The target was UPF0246 protein JMN32_19960, from Bacteroidota.

Target sequence: MIAIVSPAKTLDFETEYSHEHTLPRFQKEALELIDELKKRSEEDISTLMSISDKLAELNVERYHNFTKKKDPAHAKQAVFAFQGDVYQGLQAETFSQEELEYSQQHFRILSGLYGLIRPLDLIQPYRLEMGTRLKVSEHANLYEFWQDKIAKQLKKDLKAQGDNLLINLASNEYFKSVDTKQLKARIIDVDFKDHKNGEYKIISFYAKKARGLMSRFIIKNQPTTVEELKAFDYEGYYFDEKNSTEDLLAFKRG

Starting minibinder sequence: LSVDVSTADGRRLVELALEIVAMLRNDDHEAYAAALEEHEALAERMGAAAEPVRDRLMEVIDVPDGGDIPDPELDEFDRQLQRLHGLANQ

This is the structural model for those sequences.
């Protein structure tokens, strides 16, 4: 099985990790997007991405410093660079070498810039959310730019690790970039609910961390069946059979 | 959005909600989880007096797809809380 997750907005390129690395597989597409972003002023980036002037300035600098070198000095393995709630649940710094090697076959990160990232792929600092309405050549947005490229690569990755089972731990913004008609995989959606004020709700930051915790469970336990995912119990979560279907695994806590 | 900010509990409820908003903007998971637990415990002790602030906070953080909180929603809540915090300082 392969688990897919969203990236994070927060990045850390200050902490160094001494691990093997791979290179992004959509480097040509990433450079094409960077070339388009470099045409925009700080004001255009601020408006385009709905970010502060300070974040716009930072990202304009990032786009101009983005290099086509094979092994750039400021690059870091993606799974260690991302710092959001998913990556707090994942805790990739605690993985063994064997678990990191497993993740290279069984874990994928969606990206507006890189398309489909392996955990050990070297990335450079960037901001480009998949839902950003960036016009690139004849494409009105990133969903049109990526077309079926992400699904085609993900289909190859599924075949290489020996099944057709995709565990969707990404947000709708990012999962919308996967052409499911092209992919033709069995897709398992996963919900995480918390008990608040007498009812079970999907709480944004708890659900994001839980997606990371489920990804951790997959990497630690190396399951081969959907049934094995029902044993997920990290941080008090348990399987909710009543609200689950064959292709939707619901979990709840509290 | 209302709460009695003449009381210590009312002021603390607003302060905790402002801390939660700041932590959400900074993507600091452990910090806002702890602050949310403290806010819920305080709101339970306050009862009906806390309902407007507690219910509004729950609406903001309840994102059906488990995605990011929309920036306009977070900004509107921040403005409402800052107004209440300003009243507490009069």
């Amino acid at each position: 099985m392969i688990a897919i997750v969203s990236p994070a907005k927060t990045l850390d390129f200050e902490t160094e990790y001494s691990h093997e690395h791979t290179l992004p597989r959509f480097q040509k597409e990433a450079l094409e997007l960077i070339d388009e972003l470099k045409k925009r002023s700080e004001e255009d980036i601020s408006t385009l991405m709905s970010i502060s002037d300070k974040l716009a300035e930072l990202n304009v600098e990032r786009y101009h410093n983005f290099t086509k070198k094979k092994d750039p000095a400021h690059a870091k393995q993606a799974v260690f660079a991302f710092q959001g709630d998913v990556y707090q649940g994942l805790q990739a710094e605690t993985f063994s070498q064997e678990e990191l090697e497993y993740s290279q076959q069984h874990f994928r990160i969606l990206s507006g810039l890189y398309g489909l990232i392996r955990p050990l792929d070297l990335i450079q600092p960037y901001r480009l959310e998949m839902g950003t309405r960036l016009k690139v050549s004849e494409h009105a947005n990133l969903y049109e730019f990526w077309q079926d490229k992400i699904a085609k690569q993900l289909k190859k990755d599924l075949k290489a690790q020996g099944d057709n089972l995709l565990i969707n731990l990404a947000s709708n913004e990012y999962f919308k970039s996967v052409d499911t008609k092209q992919l033709k995989a069995r897709i398992i959606d996963v919900d995480f609910k918390d008990h608040k004020n007498g009812e079970y709700k999907i709480i944004s930051f708890y659900a994001k961390k839980a997606r990371g915790l489920m990804s951790r469970f997959i990497i630690k336990n190396q399951p081969t069946t959907v049934e094995e995912l029902k044993a997920f119990d990290y941080e008090g979560y348990y399987f909710d059979e009543k609200n689950s279907t064959e292709d939707l695994l619901a979990f709840k806590r509290g | 959005l209302s709460v009695d900010v003449s009381t210590a509990d009312g002021r603390r409820l607003v302060e905790l909600a402002l801390e939660i908003v700041a932590m959400l903007r900074n993507d600091d998971h452990e910090a806002y989880a702890a602050a949310l637990e403290e806010h819920e415990a305080l709101a339970e002790r306050m009862g009906a007096a806390a309902e407007p602030v507690r219910d509004r906070l729950m609406e903001v953080i309840d994102v059906p797809d488990g995605g990011d909180i929309p920036d306009p929603e977070l900004d509107e809540f921040d403005r409402q809380l800052q107004r209440l915090h300003g009243l507490a300082n009069q």

All structures and binding outcomes described here were computed, not measured.

The first mutant replaced E with L at position 40, in the binder's second helix, where the glutamate had lain against target K196 and formed a salt bridge with it. It was a better predicted binder than the start and became the baseline. L40 still rested on K196, while binder E37 took over the salt bridge and binder R54 gained a hydrogen bond to target N197. Leucine probably suited the lysine's hydrocarbon stem.

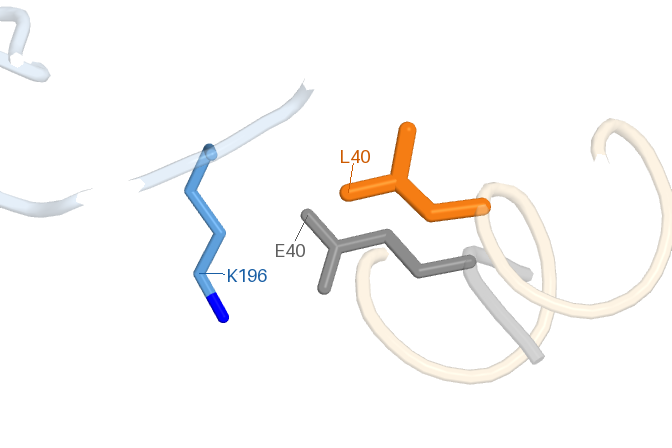
E to L at position 40 beside target K196, with the old side chain gray, the new one orange and target residues blue. Each close-up shows one of several predicted models, with close polar atoms joined by dashes; a bond that most other predictions lack is treated as absent in the text.

Two loop replacements came together, D to H at position 27 and D to V at position 62. D27 had hydrogen-bonded to target T10, and D62 had touched target K201. The result was a far better predicted binder, and both were kept. H27 retained the T10 bond, contacted and hydrogen-bonded to target D85, and made a backbone hydrogen bond to target Q88. V62 stayed against K201. Among other shifts, binder D71 gained a salt bridge with target K9, and binder E37 lost its bridge. Removing a negative charge near D85 plausibly helped, although neither replacement was tested alone.

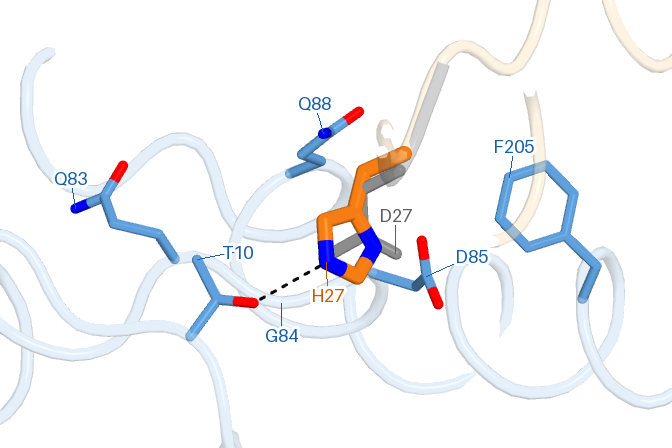
D to H at position 27 near target T10, D85 and Q88, with the old binder laid onto the new pose.

H to N at position 27 removed the imidazole that touched target T10 and D85. This mutant was a poorer predicted binder than the baseline. Asparagine kept the hydrogen bonds to target D85 and Q88 but lost the T10 bond and the close fit against D85, suggesting that the ring spanned this site better.

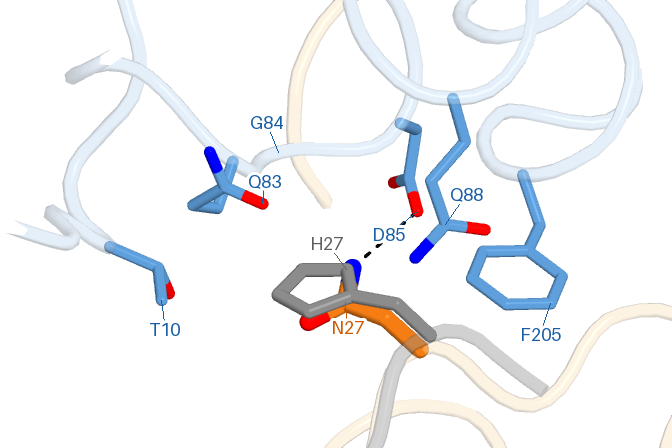
H to N at position 27, with target T10, D85 and Q88.

In the second helix, Y to L at position 32 changed a residue that lay against target F205 and Y206. A poorer predicted binder resulted, so tyrosine stayed. Leucine reached only F205, which binder I61 now also touched. Covering both target rings seemed to require a larger, aromatic side chain.

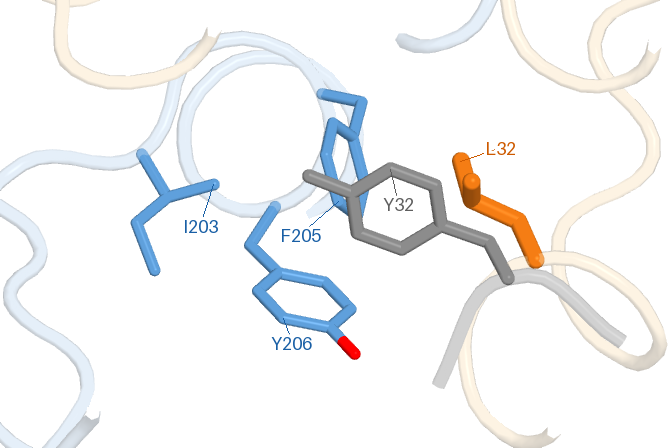
Y to L at position 32, facing target I203, F205 and Y206.

G to S at position 66 added a side chain to a loop residue that made a backbone hydrogen bond to target R211. The mutant was a far poorer predicted binder and was dropped. Serine lost that bond and only grazed target I202, S204, A207, K208 and R211, while binder M58 lost contact with target K201. The loop may have depended on a backbone shape that glycine adopts most easily.

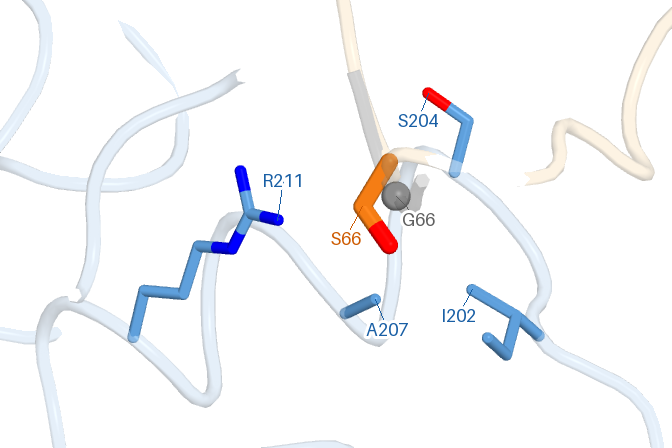
G to S at position 66 among target I202, S204, A207 and R211.

M to A at position 23 shortened a first-helix residue that had only brushed target F205. This made a better predicted binder, which became the baseline. Alanine had similarly little contact, but binder Y32 now reached target I203 and binder D65 hydrogen-bonded to target N172. The contacts at position 23 did not explain the gain; the smaller residue may have let the binder settle differently.

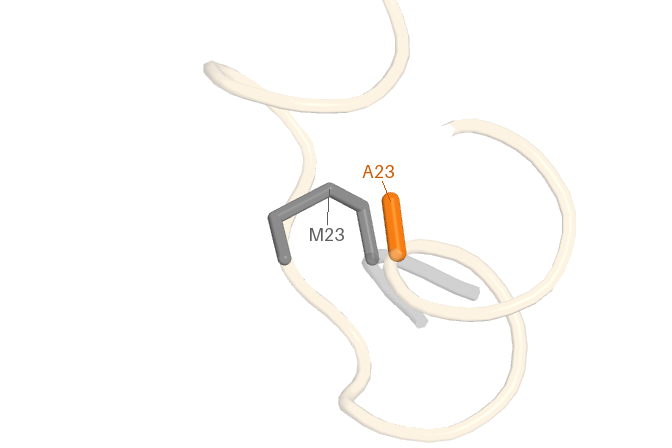
M to A at position 23, with no target residue near enough to be drawn.

In the fourth helix, D to E at position 71 lengthened an acid that formed a salt bridge with target K9. As a predicted binder, the mutant was about level with the baseline and was not kept. Glutamate made no lasting target contact, so this bridge apparently contributed little.

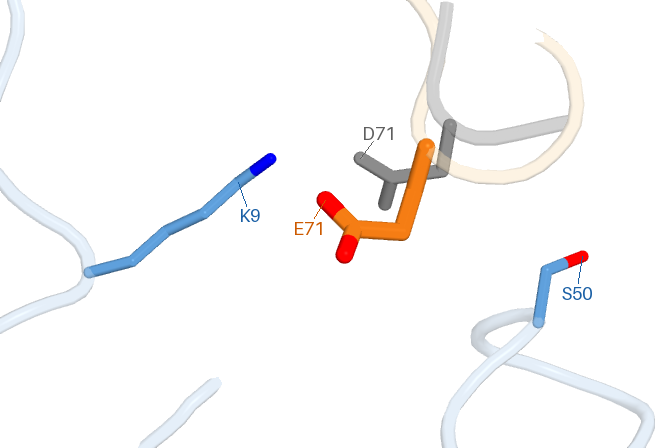
D to E at position 71, with target K9 and S50.

D to E at position 65 altered a loop residue that touched and hydrogen-bonded to target N172 and made a backbone hydrogen bond to target R211. It gave a poorer predicted binder, and aspartate stayed. Glutamate kept the R211 bond and still touched N172, but no longer hydrogen-bonded to it. The extra methylene probably put the carboxylate out of position.

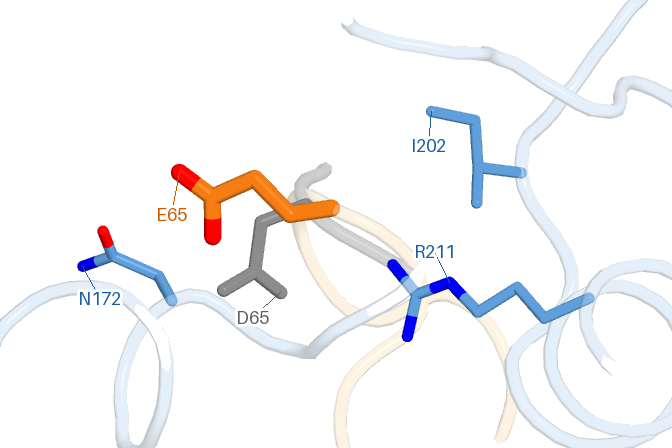
D to E at position 65 near target N172, I202 and R211.

G to T at position 66 returned to the glycine whose backbone bonded to target R211. This mutant was a poorer predicted binder and was set aside. Threonine kept the bond and leaned on R211, but neighboring binder D65 lost its own backbone bond to that arginine. As with serine, a side chain here appeared to disturb the loop's hold on R211.

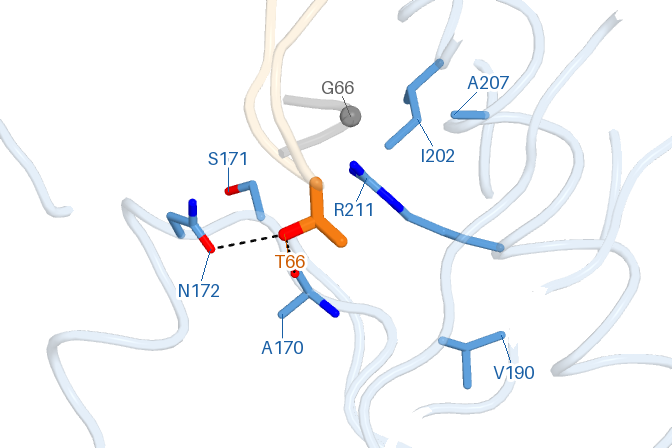
G to T at position 66, with target residues including N172, I202 and R211.

The next mutant paired D to E at position 71 with E to S at position 76, both in the fourth helix. D71 had bridged to target K9, whereas E76 had no consistent target partner. The pair made neither a better nor a poorer predicted binder, and the baseline stood. Neither new residue engaged the target steadily, again suggesting that these positions mattered little.

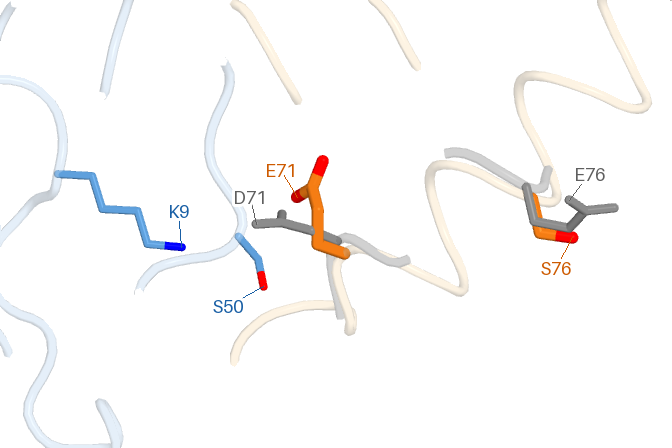
D to E at position 71 and E to S at position 76, with target K9 and S50.

Y to F at position 32 took the hydroxyl off the ring that lay against target I203, F205 and Y206. The mutant was a comparable predicted binder, and tyrosine was retained. Phenylalanine preserved the same contacts. Together with the leucine result, this pointed to the ring as the useful part.

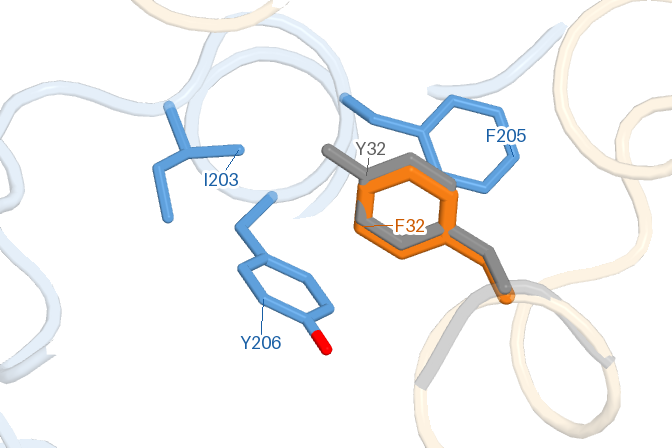
Y to F at position 32 beside target I203, F205 and Y206.

In the first helix, L to Y at position 24 enlarged a residue that rested on target F205. A better predicted binder emerged and was carried forward. Tyrosine stayed on F205 and added a hydrogen bond to target K208. That combination apparently outweighed the loss of binder Y32's contact with target I203 and of a hydrogen bond from binder D65 to target N172.

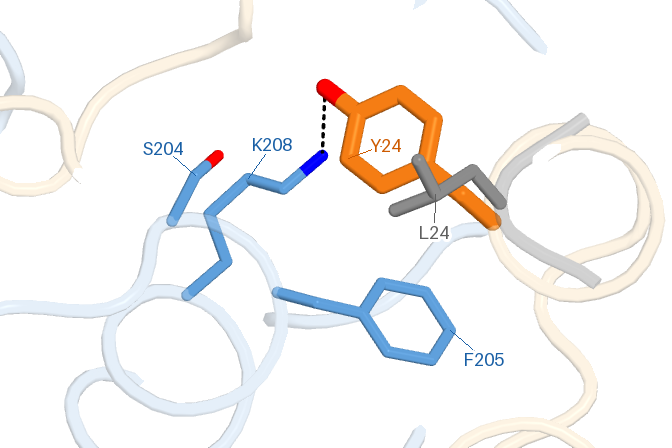
L to Y at position 24 near target S204, F205 and K208.

L to Q at position 40 was combined with D to S at position 68. L40 had lain against target K196, and D68, in a loop, had formed salt bridges with target K9 and K208. The double mutant was a poorer predicted binder, and neither replacement was kept. Glutamine still touched K196, but serine offered only a hydrogen bond to K208, and binder R54 and M58 lost their contacts with target N197. Lost charge pairing, a more polar position 40, or both could have been responsible.

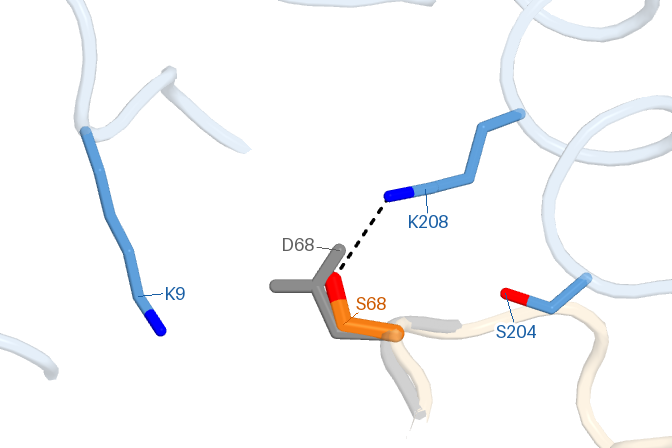
D to S at position 68, with target K9, S204 and K208.

Y to F at position 32 was repeated on the baseline carrying Y24, in which Y32 touched target F205 and Y206. Once more it was about as good a predicted binder as the baseline, so tyrosine remained. Phenylalanine kept those contacts and also reached target I203, evidently to little effect.

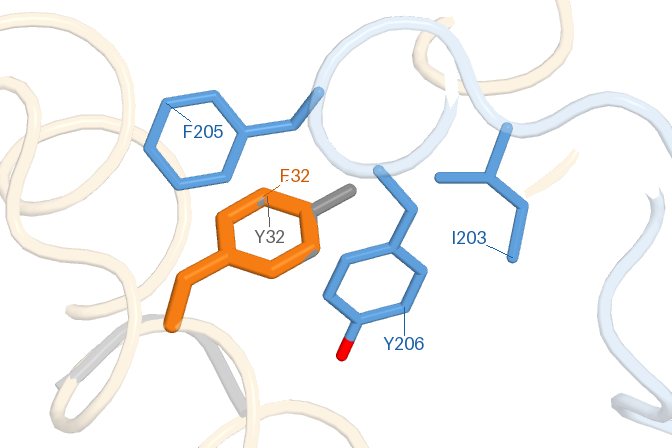
Y to F at position 32, shown with target I203, F205 and Y206.

H to M at position 29 changed a second-helix residue that hydrogen-bonded to target D85 and sat against target D85, F205 and K209. This yielded a similar predicted binder and was not adopted. Methionine gave up D85, kept F205 and K209, and added target Y206, while binder Y32 regained target I203. Extra nonpolar contact may have offset the lost hydrogen bond.

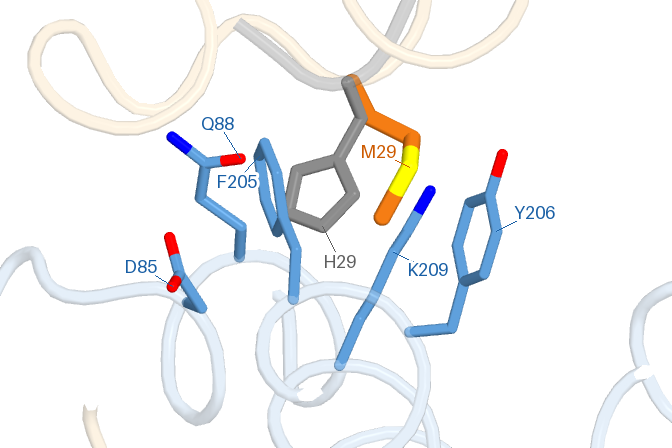
H to M at position 29 among target D85, F205, Y206 and K209.

The best design overall was a far better predicted binder than the start. It carried M to A at position 23, L to Y at position 24, D to H at position 27, E to L at position 40 and D to V at position 62.

Final sequence: LSVDVSTADGRRLVELALEIVAAYRNHDHEAYAAALEEHLALAERMGAAAEPVRDRLMEVIVVPDGGDIPDPELDEFDRQLQRLHGLANQ

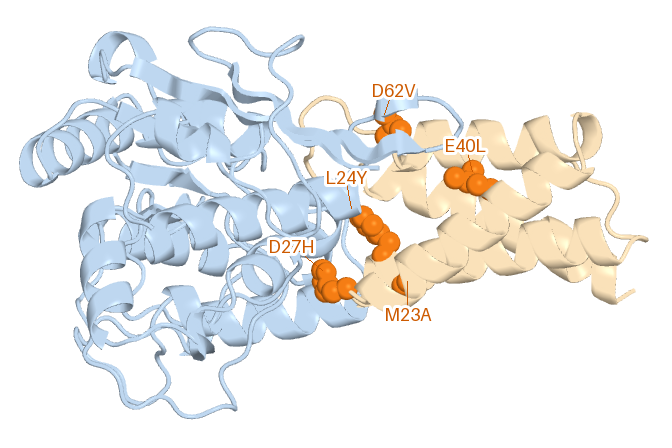
The whole final complex, with the target pale blue, the binder pale orange and side chains that differ from the start as orange spheres.

Taken together, the predictions favored aromatic cover for target F205 and Y206: tyrosine or phenylalanine at binder position 32, and tyrosine at position 24, where it also reached target K208. Histidine was preferred at position 27, between target T10 and D85, while position 29 accepted histidine or methionine. Leucine suited position 40 beside target K196, and alanine was preferred to methionine at position 23.

The favored designs also used main-chain hydrogen bonds, from binder I61, V63 and G67 to target I202 and S204, and from binder D65 and G66 to target R211. Along this stretch, the predictions favored the short aspartate at 65 and glycine at 66. Valine at 62 and aspartate at 68, the latter facing target K9 and K208, were supported only by paired replacements. Binder positions 71 and 76 tolerated the changes tried. The predictions argued against asparagine, and probably aspartate, at 27, leucine at 32, glutamate at 40 or 65, and threonine or especially serine at 66.